User: The target is the DUF4314 domain-containing protein from Ruminococcus flavefaciens: MQFPNERQLQALRERYPVGTRIRLIRMADDIAPVPPGTTGTVAIIDDAGNIHMKWDNGRSLALIEGADEFEVISGG

The starting nanobody, numbered sequentially along its chain, is: EVQLQASGGGLVQAGGSLRLSCAASRSISGFLAMGWYRQAPGKQRELVASILDGGRTRYPDSVKGRFAISRDNAENTVYLQMNSLKPEDTAVYYCNTLEDFTTEFWGQGTQVTVSS

This is the structural model for those sequences.
Amino acid sequence: MQFPNERQLQALRERYPVGTRIRLIRMADDIAPVPPGTTGTVAIIDDAGNIHMKWDNGRSLALIEGADEFEVISGG
Amino acid sequence: EVQLQASGGGLVQAGGSLRLSCAASRSISGFLAMGWYRQAPGKQRELVASILDGGRTRYPDSVKGRFAISRDNAENTVYLQMNSLKPEDTAVYYCNTLEDFTTEFWGQGTQVTVSS
């Protein structure tokens, strides 16, 4: 899995700004994944393109676009 | 507050190996992400390895298969194993950590010089 270049990182941050609400569909993390269906809020996107989450269940595992499956959910 | 000390750099011939260490002043257990960056003279800093809290690692193609990031929570240390080194790997290497959503710490650099 590659790191995003500057254009890709900017696009990622524009697509998922801080505060974006997300529902997890499937996480590719193989140690202690967040359960499918869990909702949370984007907290920060780091320079590696990891989407760090404040999950509603108290977890904070990051998402990787292209590896994990998730959907943006509107507030309304 | 976390202080990070990077060490393990030096002069090595092409094809050689080095292991860099990044020792933290306190526990790194639960940190969201840790990484190694490098910066050669006249170049922008680039990320060369990342490890997430869940253990997933990522590398750019330029070092993939040659570099390996790991962490030892018992020793509060992050490592970068660098194999098959090339002259283009010559740079100052920096470690950093993301403790939480707002708190990032940087180590001082360690020089790696790869001679042909």

Advisor: All structures and binding changes here come from computational prediction, and none is measured.

User: The binder's Gly54, in CDR2, only grazes target Ile31 and Leu61. What does Gly54His do?

Advisor: Computed binding goes down. Histidine makes the same faint contacts, so they don't explain the drop. The loop may need glycine's small size or backbone freedom.

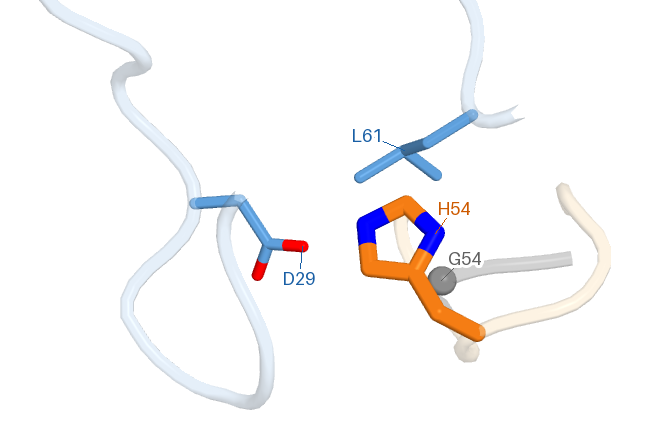
Gly54His near target Asp29 and Leu61, with the old side chain gray, the new one orange and target residues blue. In every panel, a dashed line is a polar contact in that particular model; the description keeps to bonds found in a majority of the models.

User: Leu98 in CDR3 rests against target His52. How does Leu98Ser fare?

Advisor: It is predicted to be very damaging, and the binder has no reliable placement. Serine is probably too small and polar to cover the histidine ring as leucine does.

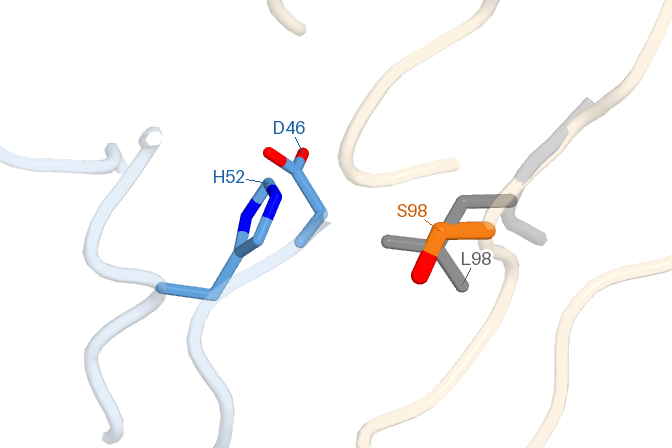
Leu98Ser with target Asp46 and His52.

User: What about Ser50Ile+Gly54Met in CDR2? Ser50 touches target Phe3, and Gly54 brushes target Ile31 and Leu61.

Advisor: This mutant is predicted to bind more weakly, and its position on the target becomes uncertain. Losing Gly54 again is a plausible cause, though isoleucine could contribute.

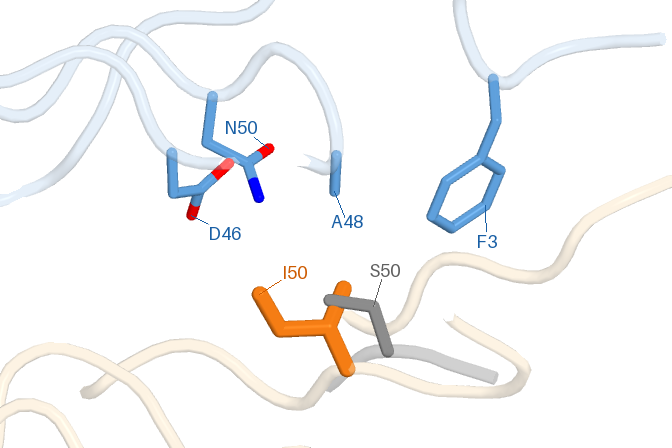
Ser50Ile with target Phe3, Asp46, Ala48 and Asn50.

User: Next is Arg56Ser+Arg58Leu, also in CDR2. Arg56 forms a salt bridge with target Asp68 and hydrogen-bonds to target Ala62's backbone. Arg58 hydrogen-bonds to the target's Asn50 and its backbone at Gln2 and Ala48, and lies against its Phe3. Both touch target Ile64.

Advisor: Computed binding falls sharply, with no dependable pose. Neither replacement has arginine's reach, charge or multiple hydrogen-bond donors, which likely matters, but their effects can't be separated.

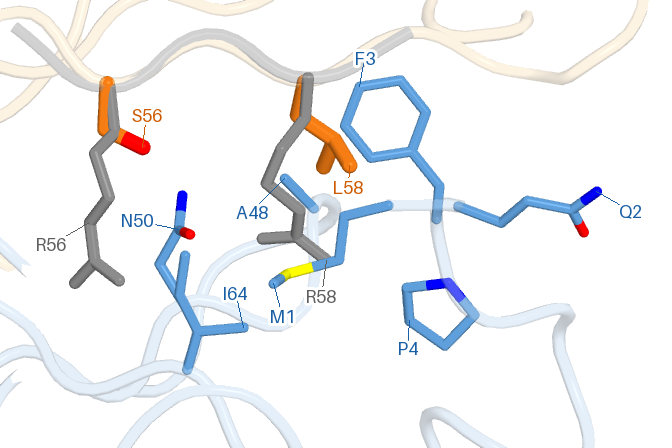
Arg56Ser+Arg58Leu laid onto the earlier pose, with target Phe3, Ala48, Asn50 and Ile64 among the residues drawn.

User: And Ser50Tyr+Tyr59Leu? Ser50 contacts target Phe3, while Tyr59 in CDR2 skims target Met1, Gln2 and Phe3.

Advisor: The pair is predicted to be tolerated, with no clear gain, so the starting design remains the current lead. Tyr50 sits against target Asp46 and Ala48 instead, and Leu59's backbone hydrogen-bonds to target Gln2. Position 50 apparently has room for a large side chain.

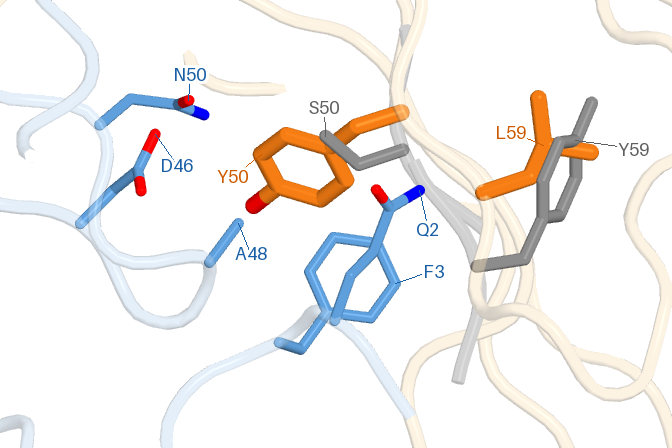
Ser50Tyr+Tyr59Leu with target Gln2, Phe3, Asp46, Ala48 and Asn50.

User: Arg56Ala+Phe101Gln changes the arginine paired with target Asp68, and a CDR3 ring lying across target Ala43, His52, Met53, Lys54 and Ser60. What happens?

Advisor: It is expected to hurt badly, and no convincing complex emerges. Losing either the salt bridge or the broad aromatic contact could be responsible.

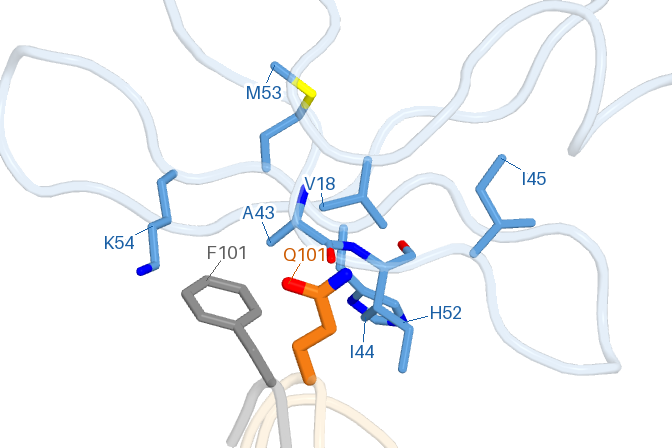
Phe101Gln laid onto the earlier pose, near target Ala43, His52, Met53 and Lys54.

User: How about Leu32Ile+Gly54Thr+Arg56Met? Leu32 in CDR1 touches target His52, Gly54 grazes target Ile31 and Leu61, and Arg56 engages target Ala62, Ile64 and Asp68.

Advisor: The mutant is predicted to bind far more weakly, without a trustworthy pose. Methionine is long but cannot form a salt bridge. The other substitutions may add to the loss, so this says little about Leu32 alone.

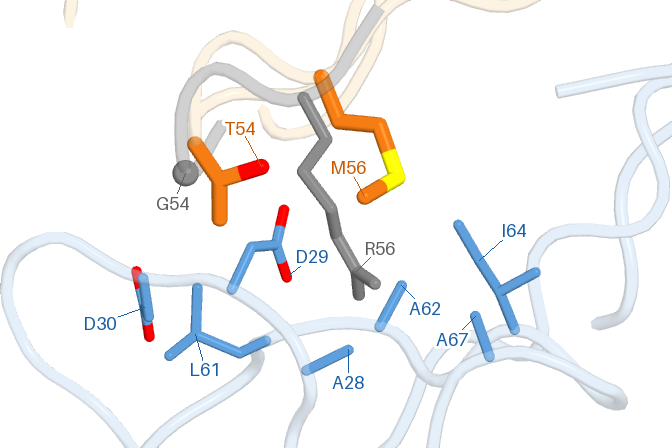
Gly54Thr and Arg56Met near target Asp29, Leu61, Ala62 and Ile64.

User: Leu52 in CDR2 leans on target Asn50 and Ala62, and Tyr59 skims the target's first three residues. What does Leu52Asn+Tyr59Glu give?

Advisor: Computed binding goes up, and this becomes the current lead. Asn52 hydrogen-bonds to target Asn50, while Glu59 only brushes target Phe3. The binder's Asp53 now touches target Leu61 and hydrogen-bonds to target Ala62's backbone. Meanwhile, Ser50 loses target Phe3, and Arg58 loses its bond to target Asn50. The rearranged hydrogen bonds may help, but neither substitution is isolated.

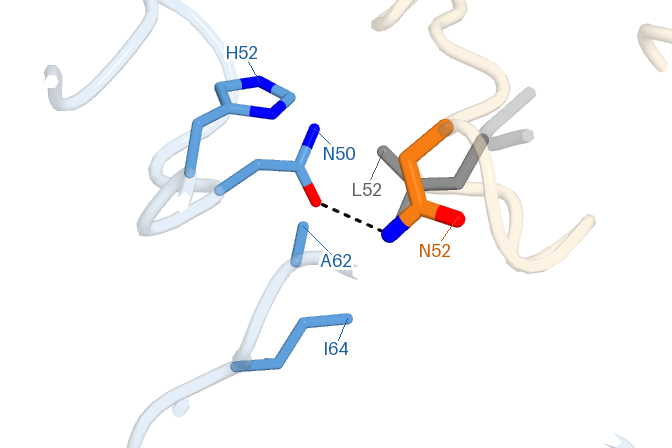
Leu52Asn with target Asn50, His52, Ala62 and Ile64.

User: On that lead, what about Asp53Phe+Arg56Phe+Leu98Val? Asp53 contacts target Leu61 and Ala62, Arg56 pairs with target Asp68, and Leu98 covers target His52.

Advisor: This is predicted to be very harmful, leaving the binding arrangement unresolved. Two charged hydrogen-bonding groups give way to nonpolar rings, and valine is shorter than leucine. Any of these could weaken the fit.

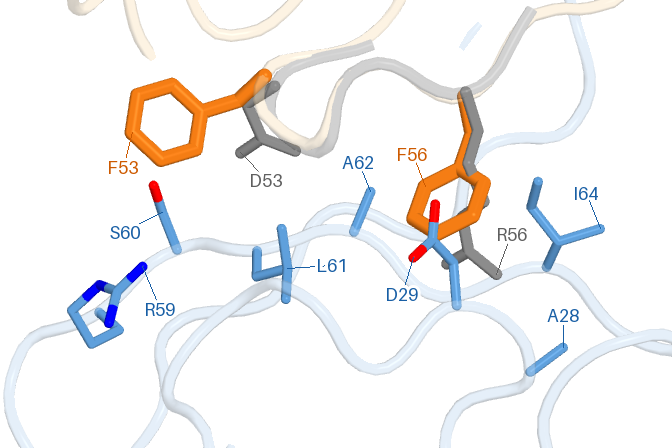
Asp53Phe and Arg56Phe laid onto the earlier pose, near target Ala28, Leu61, Ala62 and Ile64.

User: Asn52Ile+Asp53Ser replaces the residues that hydrogen-bond to target Asn50 and Ala62. How does it compare?

Advisor: Computed binding drops. Ile52 still touches target Asn50, Ser53 scarcely reaches target Leu61, and both hydrogen bonds disappear. That may explain it, although the starting leucine also lacks a hydrogen bond, so isoleucine's shape or the loss of Asp53 could matter more.

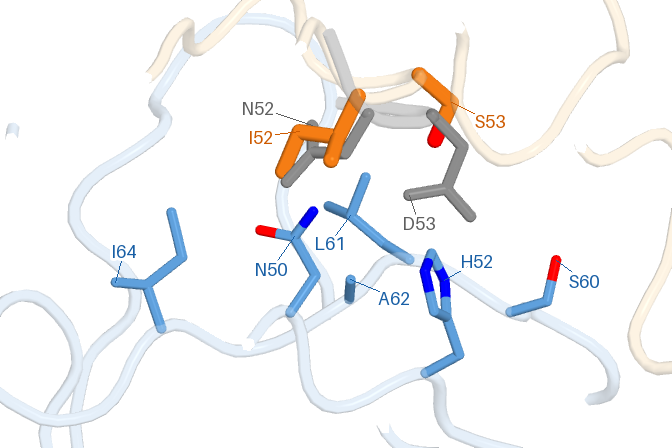
Asn52Ile+Asp53Ser near target Asn50, Leu61 and Ala62.

User: Ser29 in CDR1 has no consistent contact with the target. What does Ser29Ala do?

Advisor: It is predicted to be harmless, with binding about unchanged, and is not carried forward. Alanine makes no lasting contact either, so this position seems to lie outside the interface.

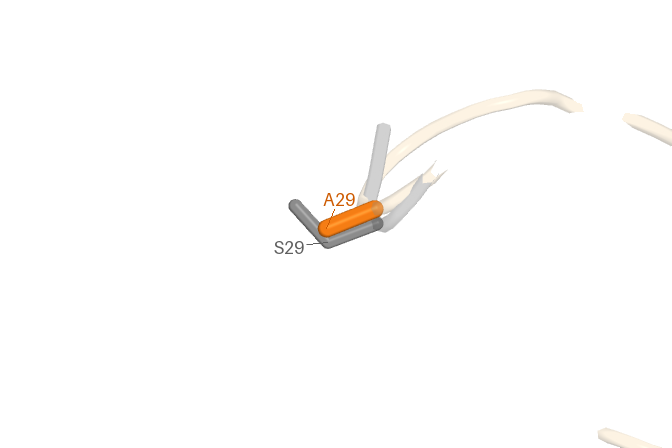
Ser29Ala, with no target residue close enough to draw.

User: Next comes Asp53Tyr+Arg58Tyr+Phe101Glu. Asp53 meets target Leu61 and Ala62; Arg58 meets target Gln2, Phe3, Ala48 and Ile64; Phe101 meets target Ala43, His52, Met53 and Lys54.

Advisor: Computed binding plunges, and the binder's placement is unreliable. Tyrosine probably cannot reproduce Arg58's bonds to the target backbone, and glutamate puts a charge where a ring lay. No single substitution can be blamed.

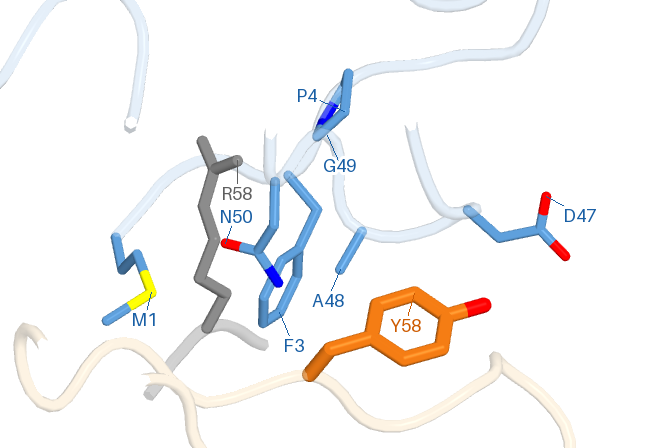
Arg58Tyr near target Met1, Phe3, Ala48 and Asn50.

User: And Ala33Thr+Arg56Tyr+Glu59Ile? Ala33 in CDR1 lightly touches target Asp46 and His52, Arg56 pairs with target Asp68, and Glu59 brushes target Phe3.

Advisor: These are predicted to be severely damaging, with no credible pose. Every mutant so far lacking Arg56 fares this badly, which points to that arginine, though it never changes alone.

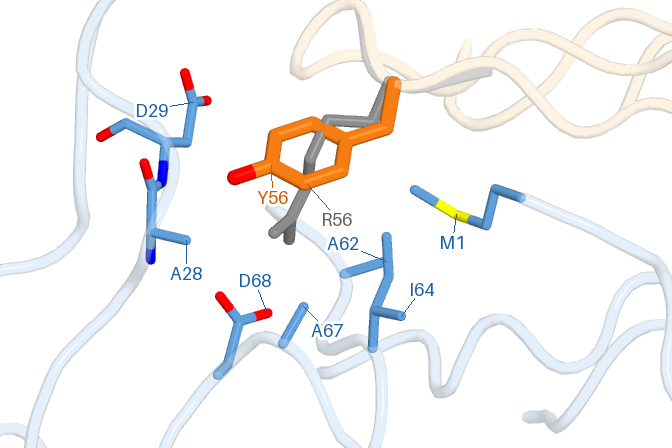
Arg56Tyr near target Ala62, Ile64 and Asp68.

User: What about Ser50Val+Asn52Leu+Glu99Pro? Ser50 now just grazes target Ala48 and Asn50, Asn52 hydrogen-bonds to target Asn50, and Glu99 in CDR3 has no regular partner.

Advisor: The mutant is predicted to bind more tightly and becomes the current lead. Val50 sits against target Phe3, the restored Leu52 touches target Asn50 and Ala62, and Pro99 makes no lasting contact. Arg58 regains its bond to target Asn50 and touches target Met1, whose backbone now hydrogen-bonds to that of the binder's Asp61.

The binder's Tyr37 and Leu47 lose contact with target Asp47, and Asp53 loses its bond to target Ala62. Better nonpolar packing or a stiffer CDR3 could explain the gain. Evidently, the hydrogen bonds from Asn52 and Asp53 are dispensable here.

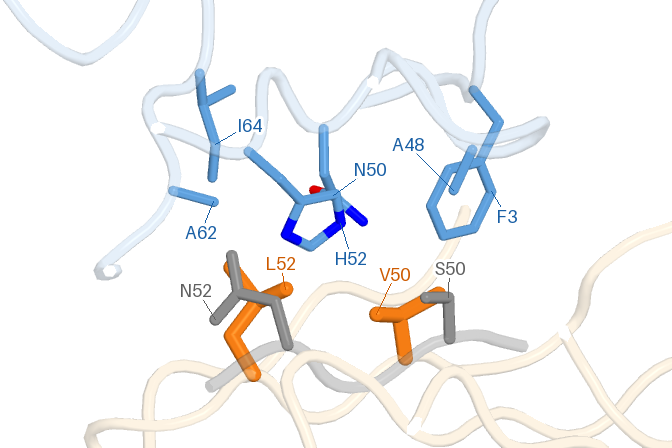
Ser50Val and Asn52Leu near target Phe3, Ala48, Asn50 and Ala62.

User: Glu104 in CDR3 lies close to target Asp47. How does Glu104Ser do?

Advisor: It is expected to help, and the current lead takes it on. Ser104 has no steady partner, so the benefit probably comes from removing repulsion between two negative charges.

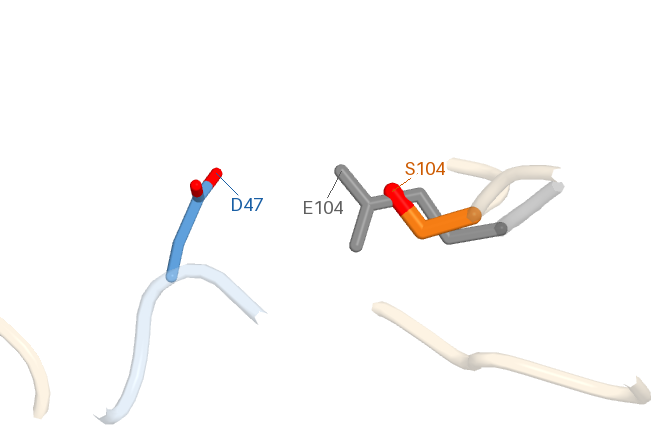
Glu104Ser with target Asp47.

User: Phe101 still lies across target Ala43, His52, Met53 and Lys54. What does Phe101Arg do?

Advisor: Computed binding goes down steeply, and no well-defined complex remains. This isolates position 101. The patch seems to want a flat, nonpolar ring, and arginine may also be repelled by target Lys54.

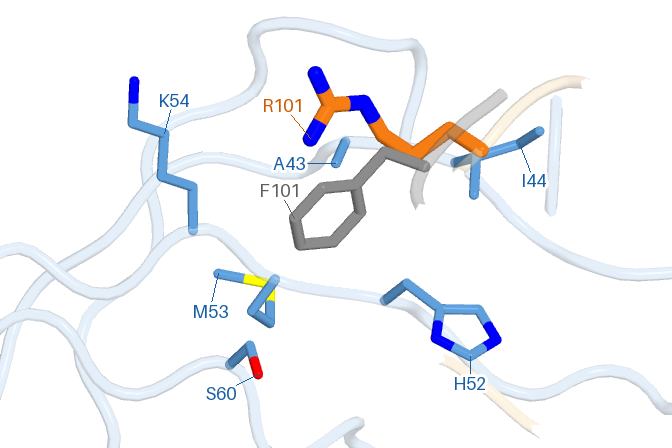
Phe101Arg near target Ala43, His52, Met53 and Lys54.

User: What about Glu59Tyr+Pro99Val+Phe101Tyr? Glu59 skims target Met1 and Phe3, Pro99 has no steady contact, and Phe101 covers that same patch.

Advisor: The combination is predicted to be harmful, so the current lead stands. Tyr101 keeps the ring's contacts, adds target Ile44 and hydrogen-bonds to target Met53's backbone. Tyr59 brushes target Gln2 and Phe3, and Val99 stays out of contact. Arg58 gains a bond to target Gln2's backbone, but the binder's Asp61 loses its hold on target Met1. That loss, or giving up Glu59 or Pro99, may outweigh the new contacts, so Tyr101's own effect is unclear.

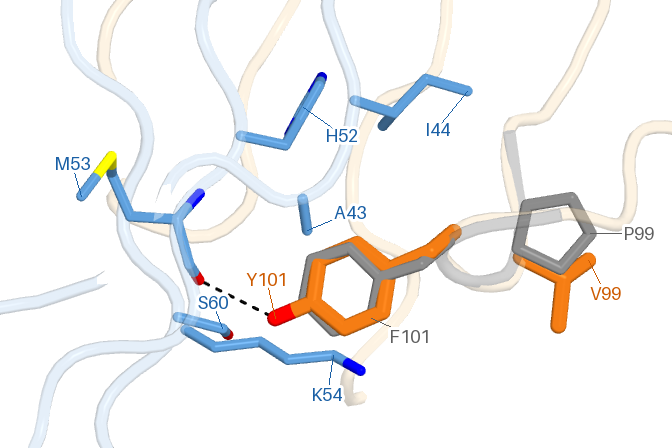
Pro99Val and Phe101Tyr, with target Ala43, Ile44, His52, Met53, Lys54 and Ser60.

User: Which design is best overall, and what does this target want?

Advisor: The best carries Ser50Val+Tyr59Glu+Glu99Pro+Glu104Ser and is predicted to bind far more tightly than the start, with a confidently modelled interface: EVQLQASGGGLVQAGGSLRLSCAASRSISGFLAMGWYRQAPGKQRELVAVILDGGRTREPDSVKGRFAISRDNAENTVYLQMNSLKPEDTAVYYCNTLPDFTTSFWGQGTQVTVSS

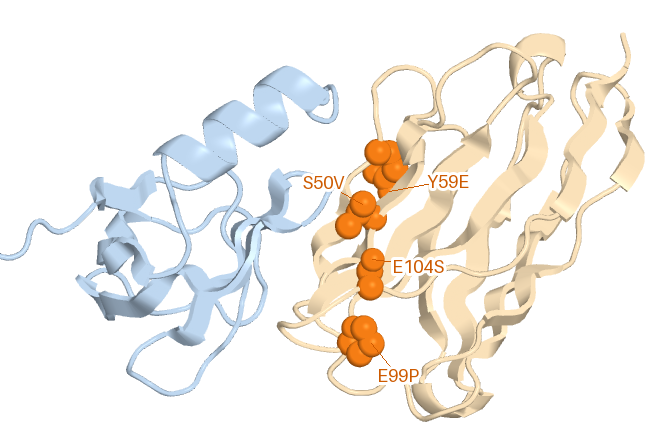
The final complex, with the target pale blue, the binder pale orange and side chains that differ from the start as orange spheres.

The predictions favor two arginines in the binder's CDR2. Arg56 pairs with target Asp68 and hydrogen-bonds to the target backbone at Ala28 and Ala62, while Arg58 bonds to target Ala48 and Asn50. Both are only ever replaced alongside other residues, so their individual importance is inferred.

They also favor nonpolar cover for two patches. Around target His52, that means the binder's Leu32, Leu98 and Phe101, with the clearest evidence for the last two. Around target Phe3, it means Val50 and the framework's Leu47 and Pro60, with the binder's Asp61 holding nearby target Met1. Glu59 and Pro99 arrive in favorable combinations, but their own contributions are unknown.

The predictions argue against replacing Gly54 with something bulky, shrinking Leu98 to a small polar residue, putting a charge at position 101, or leaving a negative side chain at position 104 beside target Asp47.